# Nanobody design against a PqqD family protein

An aspartate flanked by glutamates along one helix was the most distinctive residue of the site examined here, on a PqqD family protein from Candidatus Thiomargarita nelsonii. The binder was a 114-residue nanobody. All structures and outcomes came from computational prediction rather than measurement, and real binding may differ.

Target sequence: MKTNKPSRKSDILLQEIGNEVFLYDPSKGNLHVLNPTAILVWNQCDGEHTLTEIEENLRENFQVADEIELHSDVIEIVQNFTELGVLSNNEVING

Starting nanobody: QVQLQESGGGLVQAGGSLRLSCAASGSISRGNDMGWYRQAPGKQREFVAISYFRILDYAGSVKGRFTISRDNAKNTVYLQMNSLEPEDTAVYYCNVIIEGQRYWGQGTQVTVSA

Folding the sequences together gives this model.
Amino acid sequence: MKTNKPSRKSDILLQEIGNEVFLYDPSKGNLHVLNPTAILVWNQCDGEHTLTEIEENLRENFQVADEIELHSDVIEIVQNFTELGVLSNNEVING
Amino acid sequence: QVQLQESGGGLVQAGGSLRLSCAASGSISRGNDMGWYRQAPGKQREFVAISYFRILDYAGSVKGRFTISRDNAKNTVYLQMNSLEPEDTAVYYCNVIIEGQRYWGQGTQVTVSA
Repeated sequence: MKTNKPSRKSDILLQEIGNEVFLYDPSKGNLHVLNPTAILVWNQCDGEHTLTEIEENLRENFQVADEIELHSDVIEIVQNFTELGVLSNNEVING
Repeated sequence: QVQLQESGGGLVQAGGSLRLSCAASGSISRGNDMGWYRQAPGKQREFVAISYFRILDYAGSVKGRFTISRDNAKNTVYLQMNSLEPEDTAVYYCNVIIEGQRYWGQGTQVTVSA
């Protein structure tokens, strides 16, 4: 089983504009607004946290409606970052 | 593009309850967050609650009193507001993030009298 520790690309910036938080990708010139949950996941995409550890952090910080499906939700959140091209391509997350 | 229509606001006495609804005109998946912000007179719009996948978040001032839920088949988010206080008086705005952009409803007034 692959160790799945998602890692941000080093040139992706987290920017506050007004009261909102965005990912800025300077290579594409795109801004993507993030909600607080996505921010927490993003900050844990540092190459040092497994998806399970990210899930545990989410449970500590937010209310979770269905524990079994939270793992699949974390996979999808990380996959959305992958599709935006903001994570390093060292490992493919299998869904 | 997407249009959001809030309903369920009104006048209620302190300690009472209201349920807000917000219907979206477009297709909304669980991966599109839906939520509520509010703005009292003379104040900045502030976060109330959000539903993103099965993860829920609340502002500290409403935690334990407000409950967000959603029905993705109806493209609708709800806010159950219990134990209302005069400080909850505000215009409540529904919002959603689609493709990195936030969209807002027109708002519904909630007024809580002593």

Residues were numbered sequentially along each chain, without an antibody numbering scheme. The aspartate was target Asp73, with Glu69 and Glu76 on either side. Binder CDR2 lay against this helix and neighbouring hydrophobic residues, CDR1 reached the acids and target Asn35, and CDR3 met the strands bearing target Glu20 and Val33. Each candidate was made from, and compared with, the best design so far, called the baseline.

## 1. F53N+I55N+G100Y

The F53N+I55N+G100Y variant showed greatly reduced predicted binding and was discarded. In the baseline, binder Phe53 rested on target Asp73, Glu76 and Ile77, binder Ile55 nestled among target Thr37, Leu58, Phe62 and Leu70, and binder Gly100 made a backbone hydrogen bond with target Val33. The variant had no reliable pose. Asparagines would plausibly suit those CDR2 packing sites poorly, although no replacement was isolated.

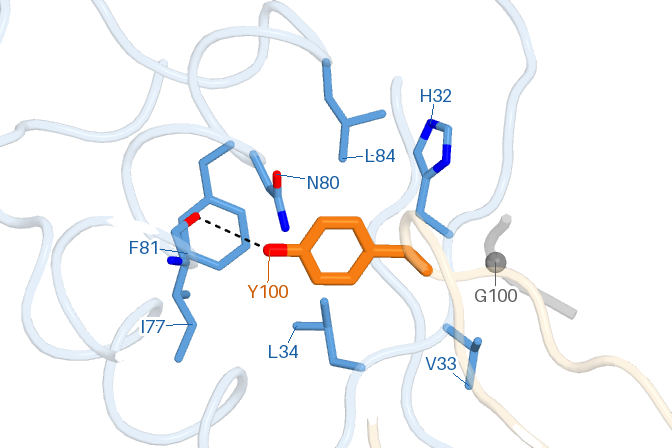
G100Y near target His32, Val33 and Leu34, with the old side chain in gray, the new one in orange and target residues in blue. Throughout, dashed lines are the polar contacts of just the one model drawn; the discussion ignores those that don't recur across predictions.

## 2. R54T

Set against the baseline, the R54T variant was far superior in predicted binding. Binder Arg54, in CDR2, had formed a salt bridge with target Asp73 and a hydrogen bond to the Glu69 backbone. Threonine gave these up, but hydrogen-bonded to the target Asp66 backbone and packed against Leu70 and Asp73 as well as Glu69. The bonds from its own backbone to target Ala65 and Asp73 persisted, while binder Arg30 switched from target Glu76 to Glu69.

A compact hydroxyl-bearing residue apparently fitted here better than a long cation, despite the acidic surroundings. R54T was carried forward.

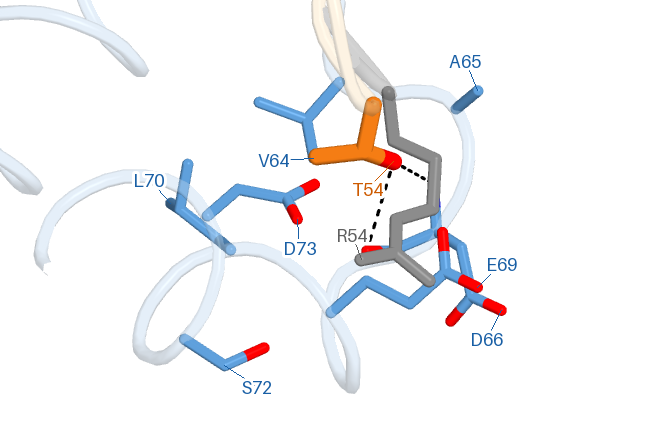
R54T beside target Ala65, Asp66, Glu69, Leu70 and Asp73.

## 3. Y52I+T54S+L56R+I97T

The Y52I+T54S+L56R+I97T variant was predicted to bind far less tightly than the baseline and was dropped. No dependable complex emerged. Binder Tyr52 had covered target Asn35, Thr37 and Ile77, and Thr54 had fitted beside target Leu70. Binder Leu56 had leaned on target Gln63 and Ala65, and Ile97 on target Val33. Removing an aromatic ring while making other side chains more polar may have eroded packing in both CDR2 and CDR3.

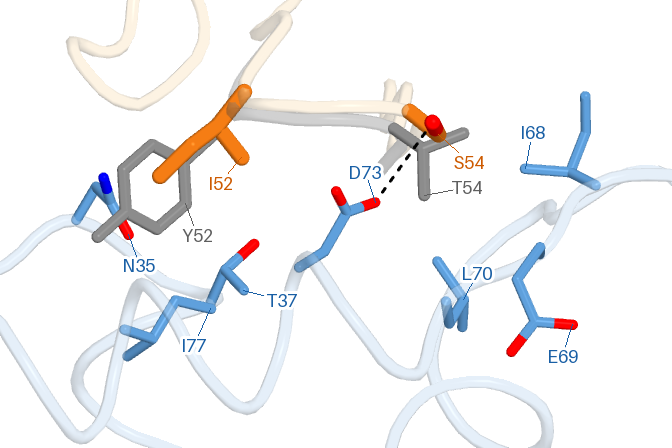
T54S and Y52I with target Asn35, Thr37, Leu70, Asp73 and Ile77.

## 4. L56I

L56I had essentially no effect on predicted binding, so leucine stayed. Isoleucine kept this CDR2 position's backbone hydrogen bond and packing with target Gln63. It lost contact with target Ala65, and binder Ile55 slipped off target Leu70. The backbone pairing, available to either isomer, may have mattered more than exact side-chain shape.

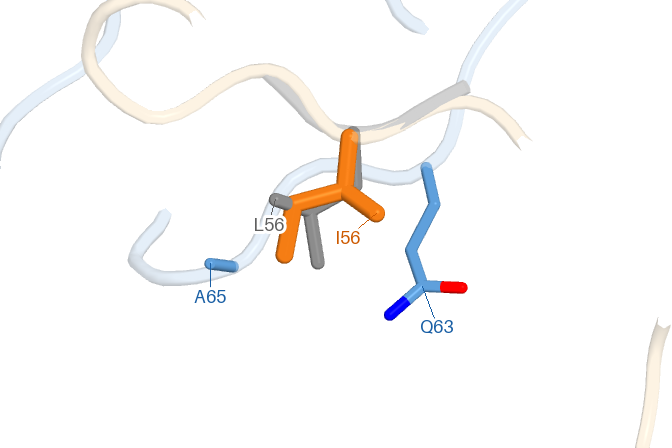
L56I next to target Gln63 and Ala65.

## 5. F53T

Swapping in F53T left the nanobody a much weaker predicted binder, and phenylalanine was retained. The ring had spanned target Asp73, Glu76 and Ile77, whereas threonine reached only Asp73, to which it hydrogen-bonded. Binder Tyr52 also lost target Asn35, and binder Thr54 lost target Leu70. New contacts elsewhere, including a hydrogen bond from binder Gln101 to the target Leu31 backbone, did not compensate. This single replacement suggested that the helix surface needed broad coverage more than an extra polar bond.

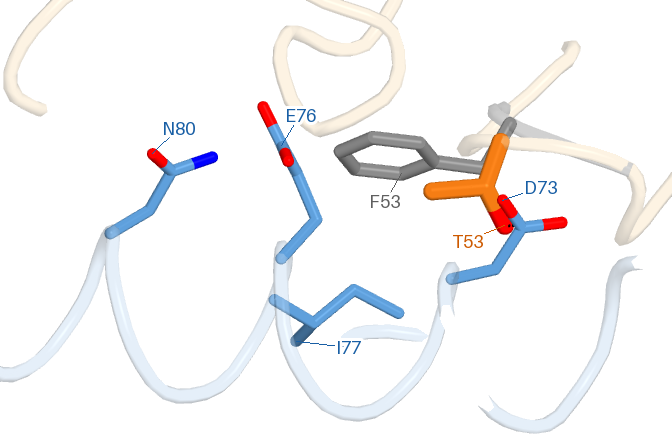
F53T facing target Asp73, Glu76, Ile77 and Asn80.

## 6. D33N

Computed affinity following D33N was lower, and the baseline stood. Binder Asp33, in CDR1, had both touched and hydrogen-bonded to target Asn35, while asparagine only touched it. An amide is a poorer acceptor than a carboxylate, which could explain the missing bond, but the contacts did not establish why the design as a whole suffered.

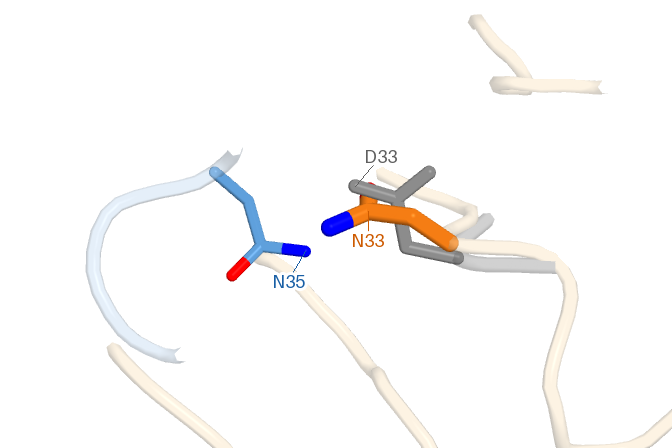
D33N beside target Asn35.

## 7. G100R

The G100R variant showed roughly unchanged predicted binding and was not adopted. Binder Gly100, in CDR3, had paired with the backbone of target Val33. Arginine lost that hydrogen bond and lay against target Asn30 instead. Either the exchange was about even or neither contact contributed much.

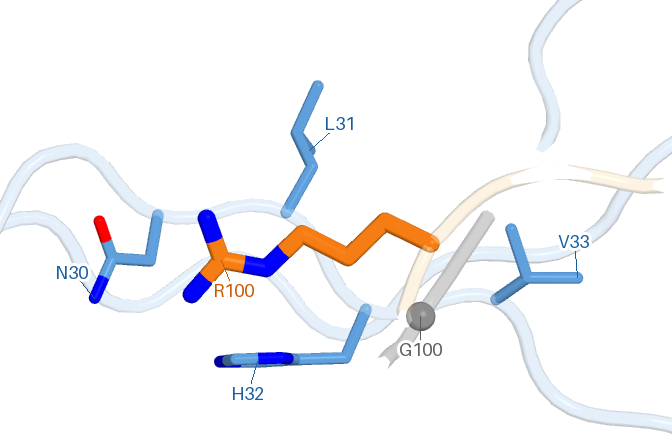
G100R near target Asn30, Leu31, His32 and Val33.

## 8. D33A+Y52W+T54S+Q101T

Compared with the baseline, the D33A+Y52W+T54S+Q101T variant was indistinguishable in modelled binding, and it was set aside. Binder Ala33 touched target Asn35 without the hydrogen bond, while the larger ring of binder Trp52 added target Ala38 to the tyrosine's contacts. Binder Ser54 hydrogen-bonded to target Asp73 and rested on Asp66, but lacked threonine's packing on Glu69, Leu70 and Asp73. Binder Thr101 only grazed target Val33.

Elsewhere, binder Phe47 met target Pro36, binder Ile97 reached target Asn35, and binder Arg30 stayed against target Glu69 without a salt bridge. Gains and losses may have cancelled.

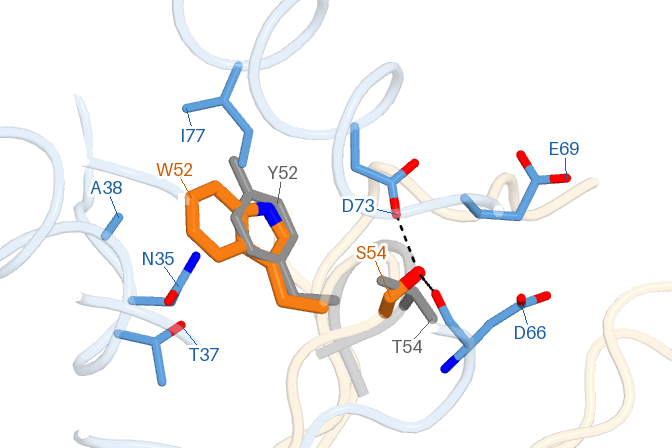
T54S and Y52W with target Thr37, Ala38, Asp66, Asp73 and Ile77.

## 9. R30K+F53Y+T54I+Y58N

The R30K+F53Y+T54I+Y58N variant was expected to bind much less tightly than the baseline and went no further. Binder Lys30 preserved the salt bridges to target Glu69 and Asp73, and binder Tyr53 added hydrogen bonds to target Glu76 and Asn80. Binder Asn58 lost the tyrosine's faint contact with target Gln63. Binder Ile54 still packed well but, lacking a hydroxyl, could not bond to the target Asp66 backbone. A hydrophobic residue among these acids was one possible cost, although the largely intact contacts did not explain so large a drop.

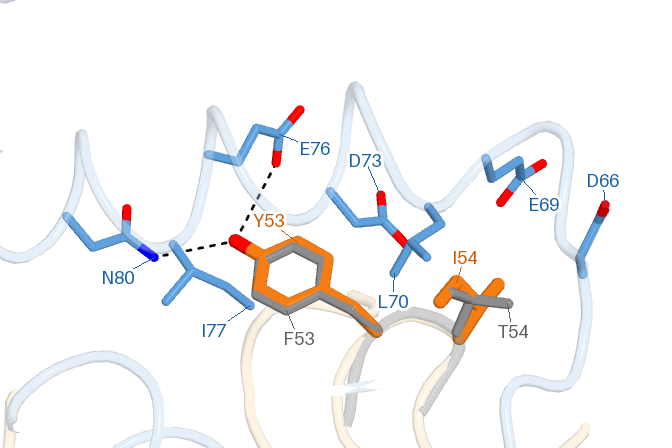
T54I and F53Y against target Asp66, Glu69, Asp73, Glu76 and Asn80.

## 10. Y52W+F53Y+D57N

Y52W+F53Y+D57N improved predicted binding, and all three replacements joined R54T in the baseline. Binder Trp52 again extended to target Ala38. Binder Tyr53 kept the phenylalanine's packing and hydrogen-bonded to target Asn80. Binder Asn57 remained on target Phe62 and gained a hydrogen bond to target Thr37, while removing a negative charge near an acidic site.

Binder Arg45, Phe47 and Ile97 picked up target Asn19, Pro36 and Asn35, respectively. Binder Asp33 lost its hydrogen bond to target Asn35, and binder Thr54 its packing on target Asp73. Wider aromatic coverage and added polar bonds probably helped, but credit could not be apportioned.

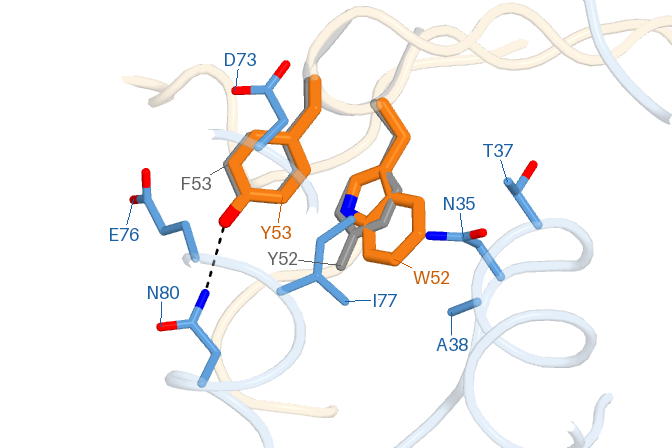
Y52W and F53Y over target Asn35, Thr37, Ala38, Ile77 and Asn80.

## 11. I50N+W52R+T54V+R102M

Introducing I50N+W52R+T54V+R102M gave a far weaker predicted binder with no credible pose, and the baseline was kept. Binder Ile50 and Trp52 had packed around target Asn35, the ring also covering Thr37, Ala38 and Ile77. Arginine would put a charge on that uncharged patch. Binder Val54 lacked the hydroxyl for the target Asp66 backbone, and binder Met102 could not replace the salt bridge to target Glu20. Any of these changes might have contributed.

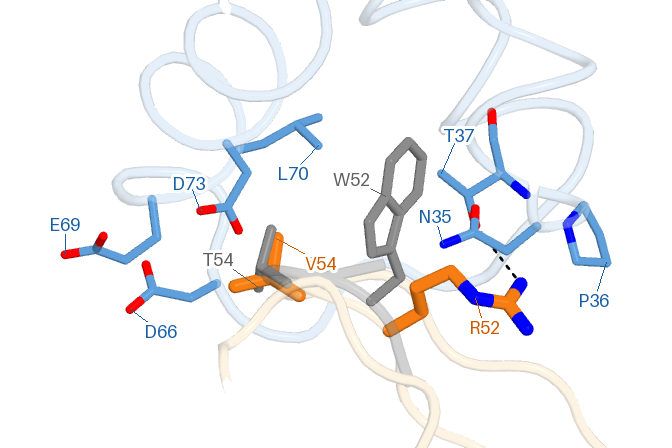
T54V and W52R near target Asn35, Thr37, Asp66, Leu70 and Asp73.

## 12. W52L+T54S+L56I+G100N

Predicted affinity after W52L+T54S+L56I+G100N turned out much lower, and the candidate was rejected. Binder Leu52 held target Thr37 and Ile77 but lost Asn35 and Ala38. Binder Ser54 gained a hydrogen bond to target Asp73, losing the one to the Asp66 backbone and the packing on Glu69 and Leu70. Binder Ile56 kept only its backbone bond to target Gln63, and binder Asn100 traded target Val33 for His32 and Leu84.

Binder Asp33 regained its bond to target Asn35, but binder Arg30, Tyr53 and Asn57 lost their links to target Glu69, Asn80 and Thr37, respectively. Because T54S and L56I had been tolerated earlier, the missing ring was a plausible, unproven cause.

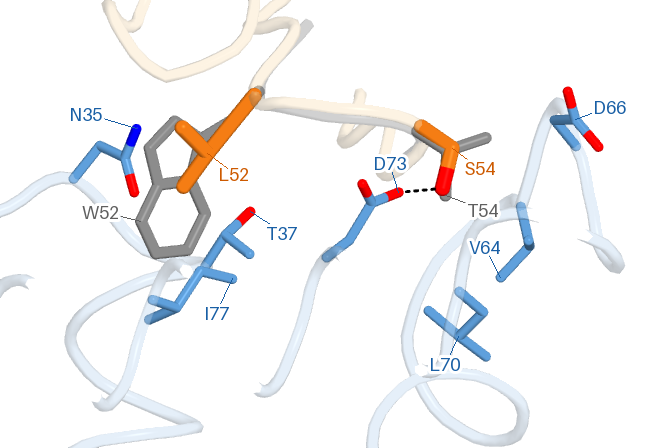
T54S and W52L with target Asn35, Thr37, Asp66, Asp73 and Ile77.

## 13. S29T

The S29T variant showed about the same predicted binding and was not retained. Neither serine nor threonine at this CDR1 position made lasting contact with the target, so the added methyl group presumably had little to act on.

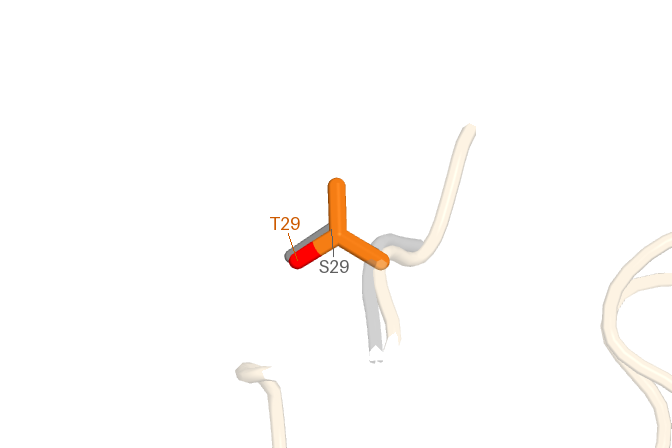
S29T, with no target residue close enough to be drawn.

## 14. D33A+I98K+Q101T+R102S

Against the baseline, the D33A+I98K+Q101T+R102S variant proved superior in computed binding, and all four replacements were carried forward. Binder Ala33 touched target Asn35, as the aspartate had. In CDR3, position 98 still had no stable contact and position 101 still only brushed target Val33. Binder Ser102 replaced the salt bridge to target Glu20 with a hydrogen bond, and framework Trp104 settled against that glutamate.

The shorter serine may have made room for the tryptophan, though the contacts explained the gain only partly. The success of Ala33 also suggested that a lost hydrogen bond was an incomplete account of candidate 6.

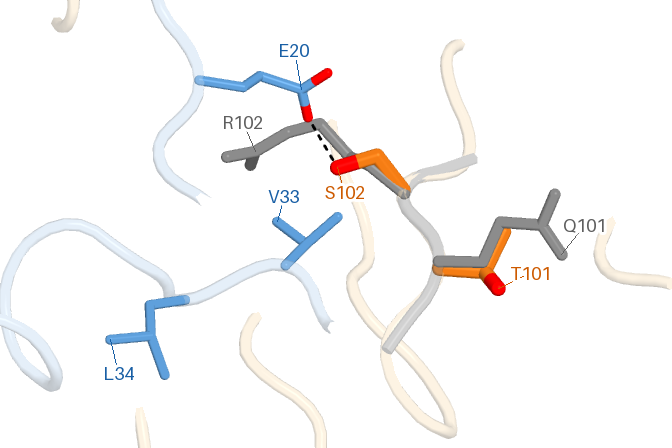
R102S and Q101T beside target Glu20, Val33 and Leu34.

## 15. I55S+Y58Q+I97L+S102K

The I55S+Y58Q+I97L+S102K variant was modelled as binding far less tightly and was abandoned. Its placement on the target was uncertain. Binder Tyr58 had scarcely met target Gln63, Ile97 had lain on target Val33 and Asn35, and Ser102 had bonded to target Glu20. Serine at binder position 55 would underfill the hydrophobic pocket around target Leu58, Phe62 and Leu70. This echoed candidate 1, but neither candidate isolated that position.

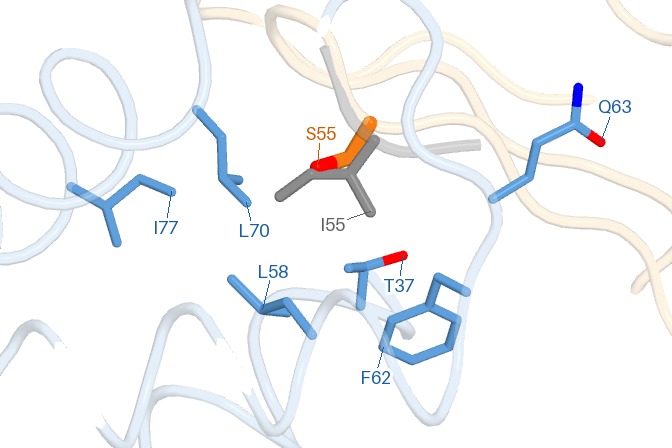
I55S, laid onto the earlier design's pose, among target Thr37, Leu58, Phe62 and Leu70.

## 16. R30E+Y53G+L56H+Y58W

R30E+Y53G+L56H+Y58W sharply weakened predicted binding, yielded no trustworthy pose and was not kept. Glutamate at binder position 30 would probably repel target Glu69 and Asp73, the arginine's former partners. Glycine removed the ring covering target Asp73, Glu76 and Ile77, along with its hydrogen bonds to Glu76 and Asn80, consistent with the cost seen in candidate 5. The effects of binder His56 and Trp58, near target Gln63, could not be separated.

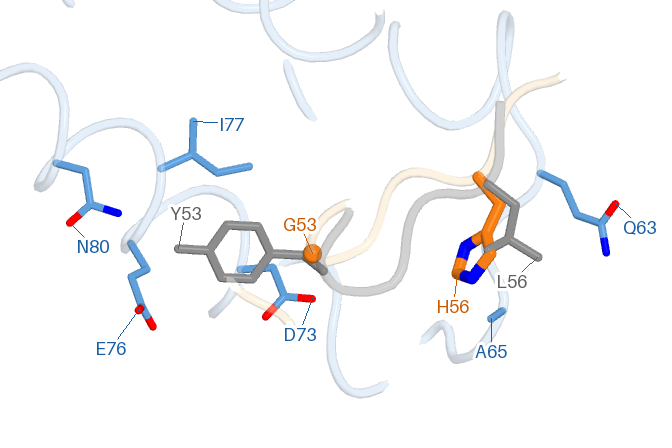
Y53G and L56H, laid onto the earlier design's pose, near target Gln63, Ala65, Asp73, Glu76 and Ile77.

## Final design and target preferences

The best design was candidate 14, carrying D33A+Y52W+F53Y+R54T+D57N+I98K+Q101T+R102S. Its interface was confidently modelled, and it was predicted to bind far better than the starting nanobody.

Final sequence: QVQLQESGGGLVQAGGSLRLSCAASGSISRGNAMGWYRQAPGKQREFVAISWYTILNYAGSVKGRFTISRDNAKNTVYLQMNSLEPEDTAVYYCNVIKEGTSYWGQGTQVTVSA

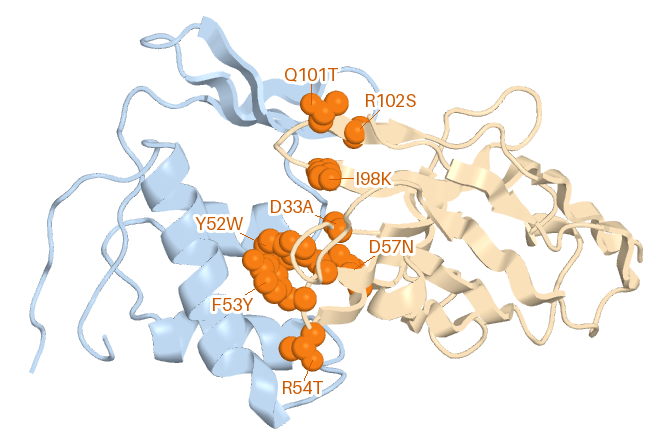
The final complex, with the target in pale blue, the binder in pale orange and side chains that differ from the start as orange spheres.

The predictions favored an interface carried by CDR2. Single replacements gave the firmest evidence, supporting an aromatic ring at binder position 53 over target Asp73, Glu76 and Ile77, and compact, polar threonine at 54 beside target Asp66 and Leu70. Combined replacements pointed to a large aromatic at binder position 52, a hydrophobic residue at 55 for the target Leu58, Phe62 and Leu70 pocket, and asparagine at 57 for target Thr37. Leucine or isoleucine served at 56, whose backbone paired with target Gln63.

Outside CDR2, the favored design kept binder Arg30 facing the acidic helix and Ile97 on target Val33, with small residues at binder positions 33 and 102. Positions 29 and 100 tolerated the single changes tried. The predictions disfavored threonine at 53, arginine at 54 and asparagine at 33. Less certainly, they argued against losing the ring at 52, hydrophobic residues at 54, polar residues at 55 and an acid at 30.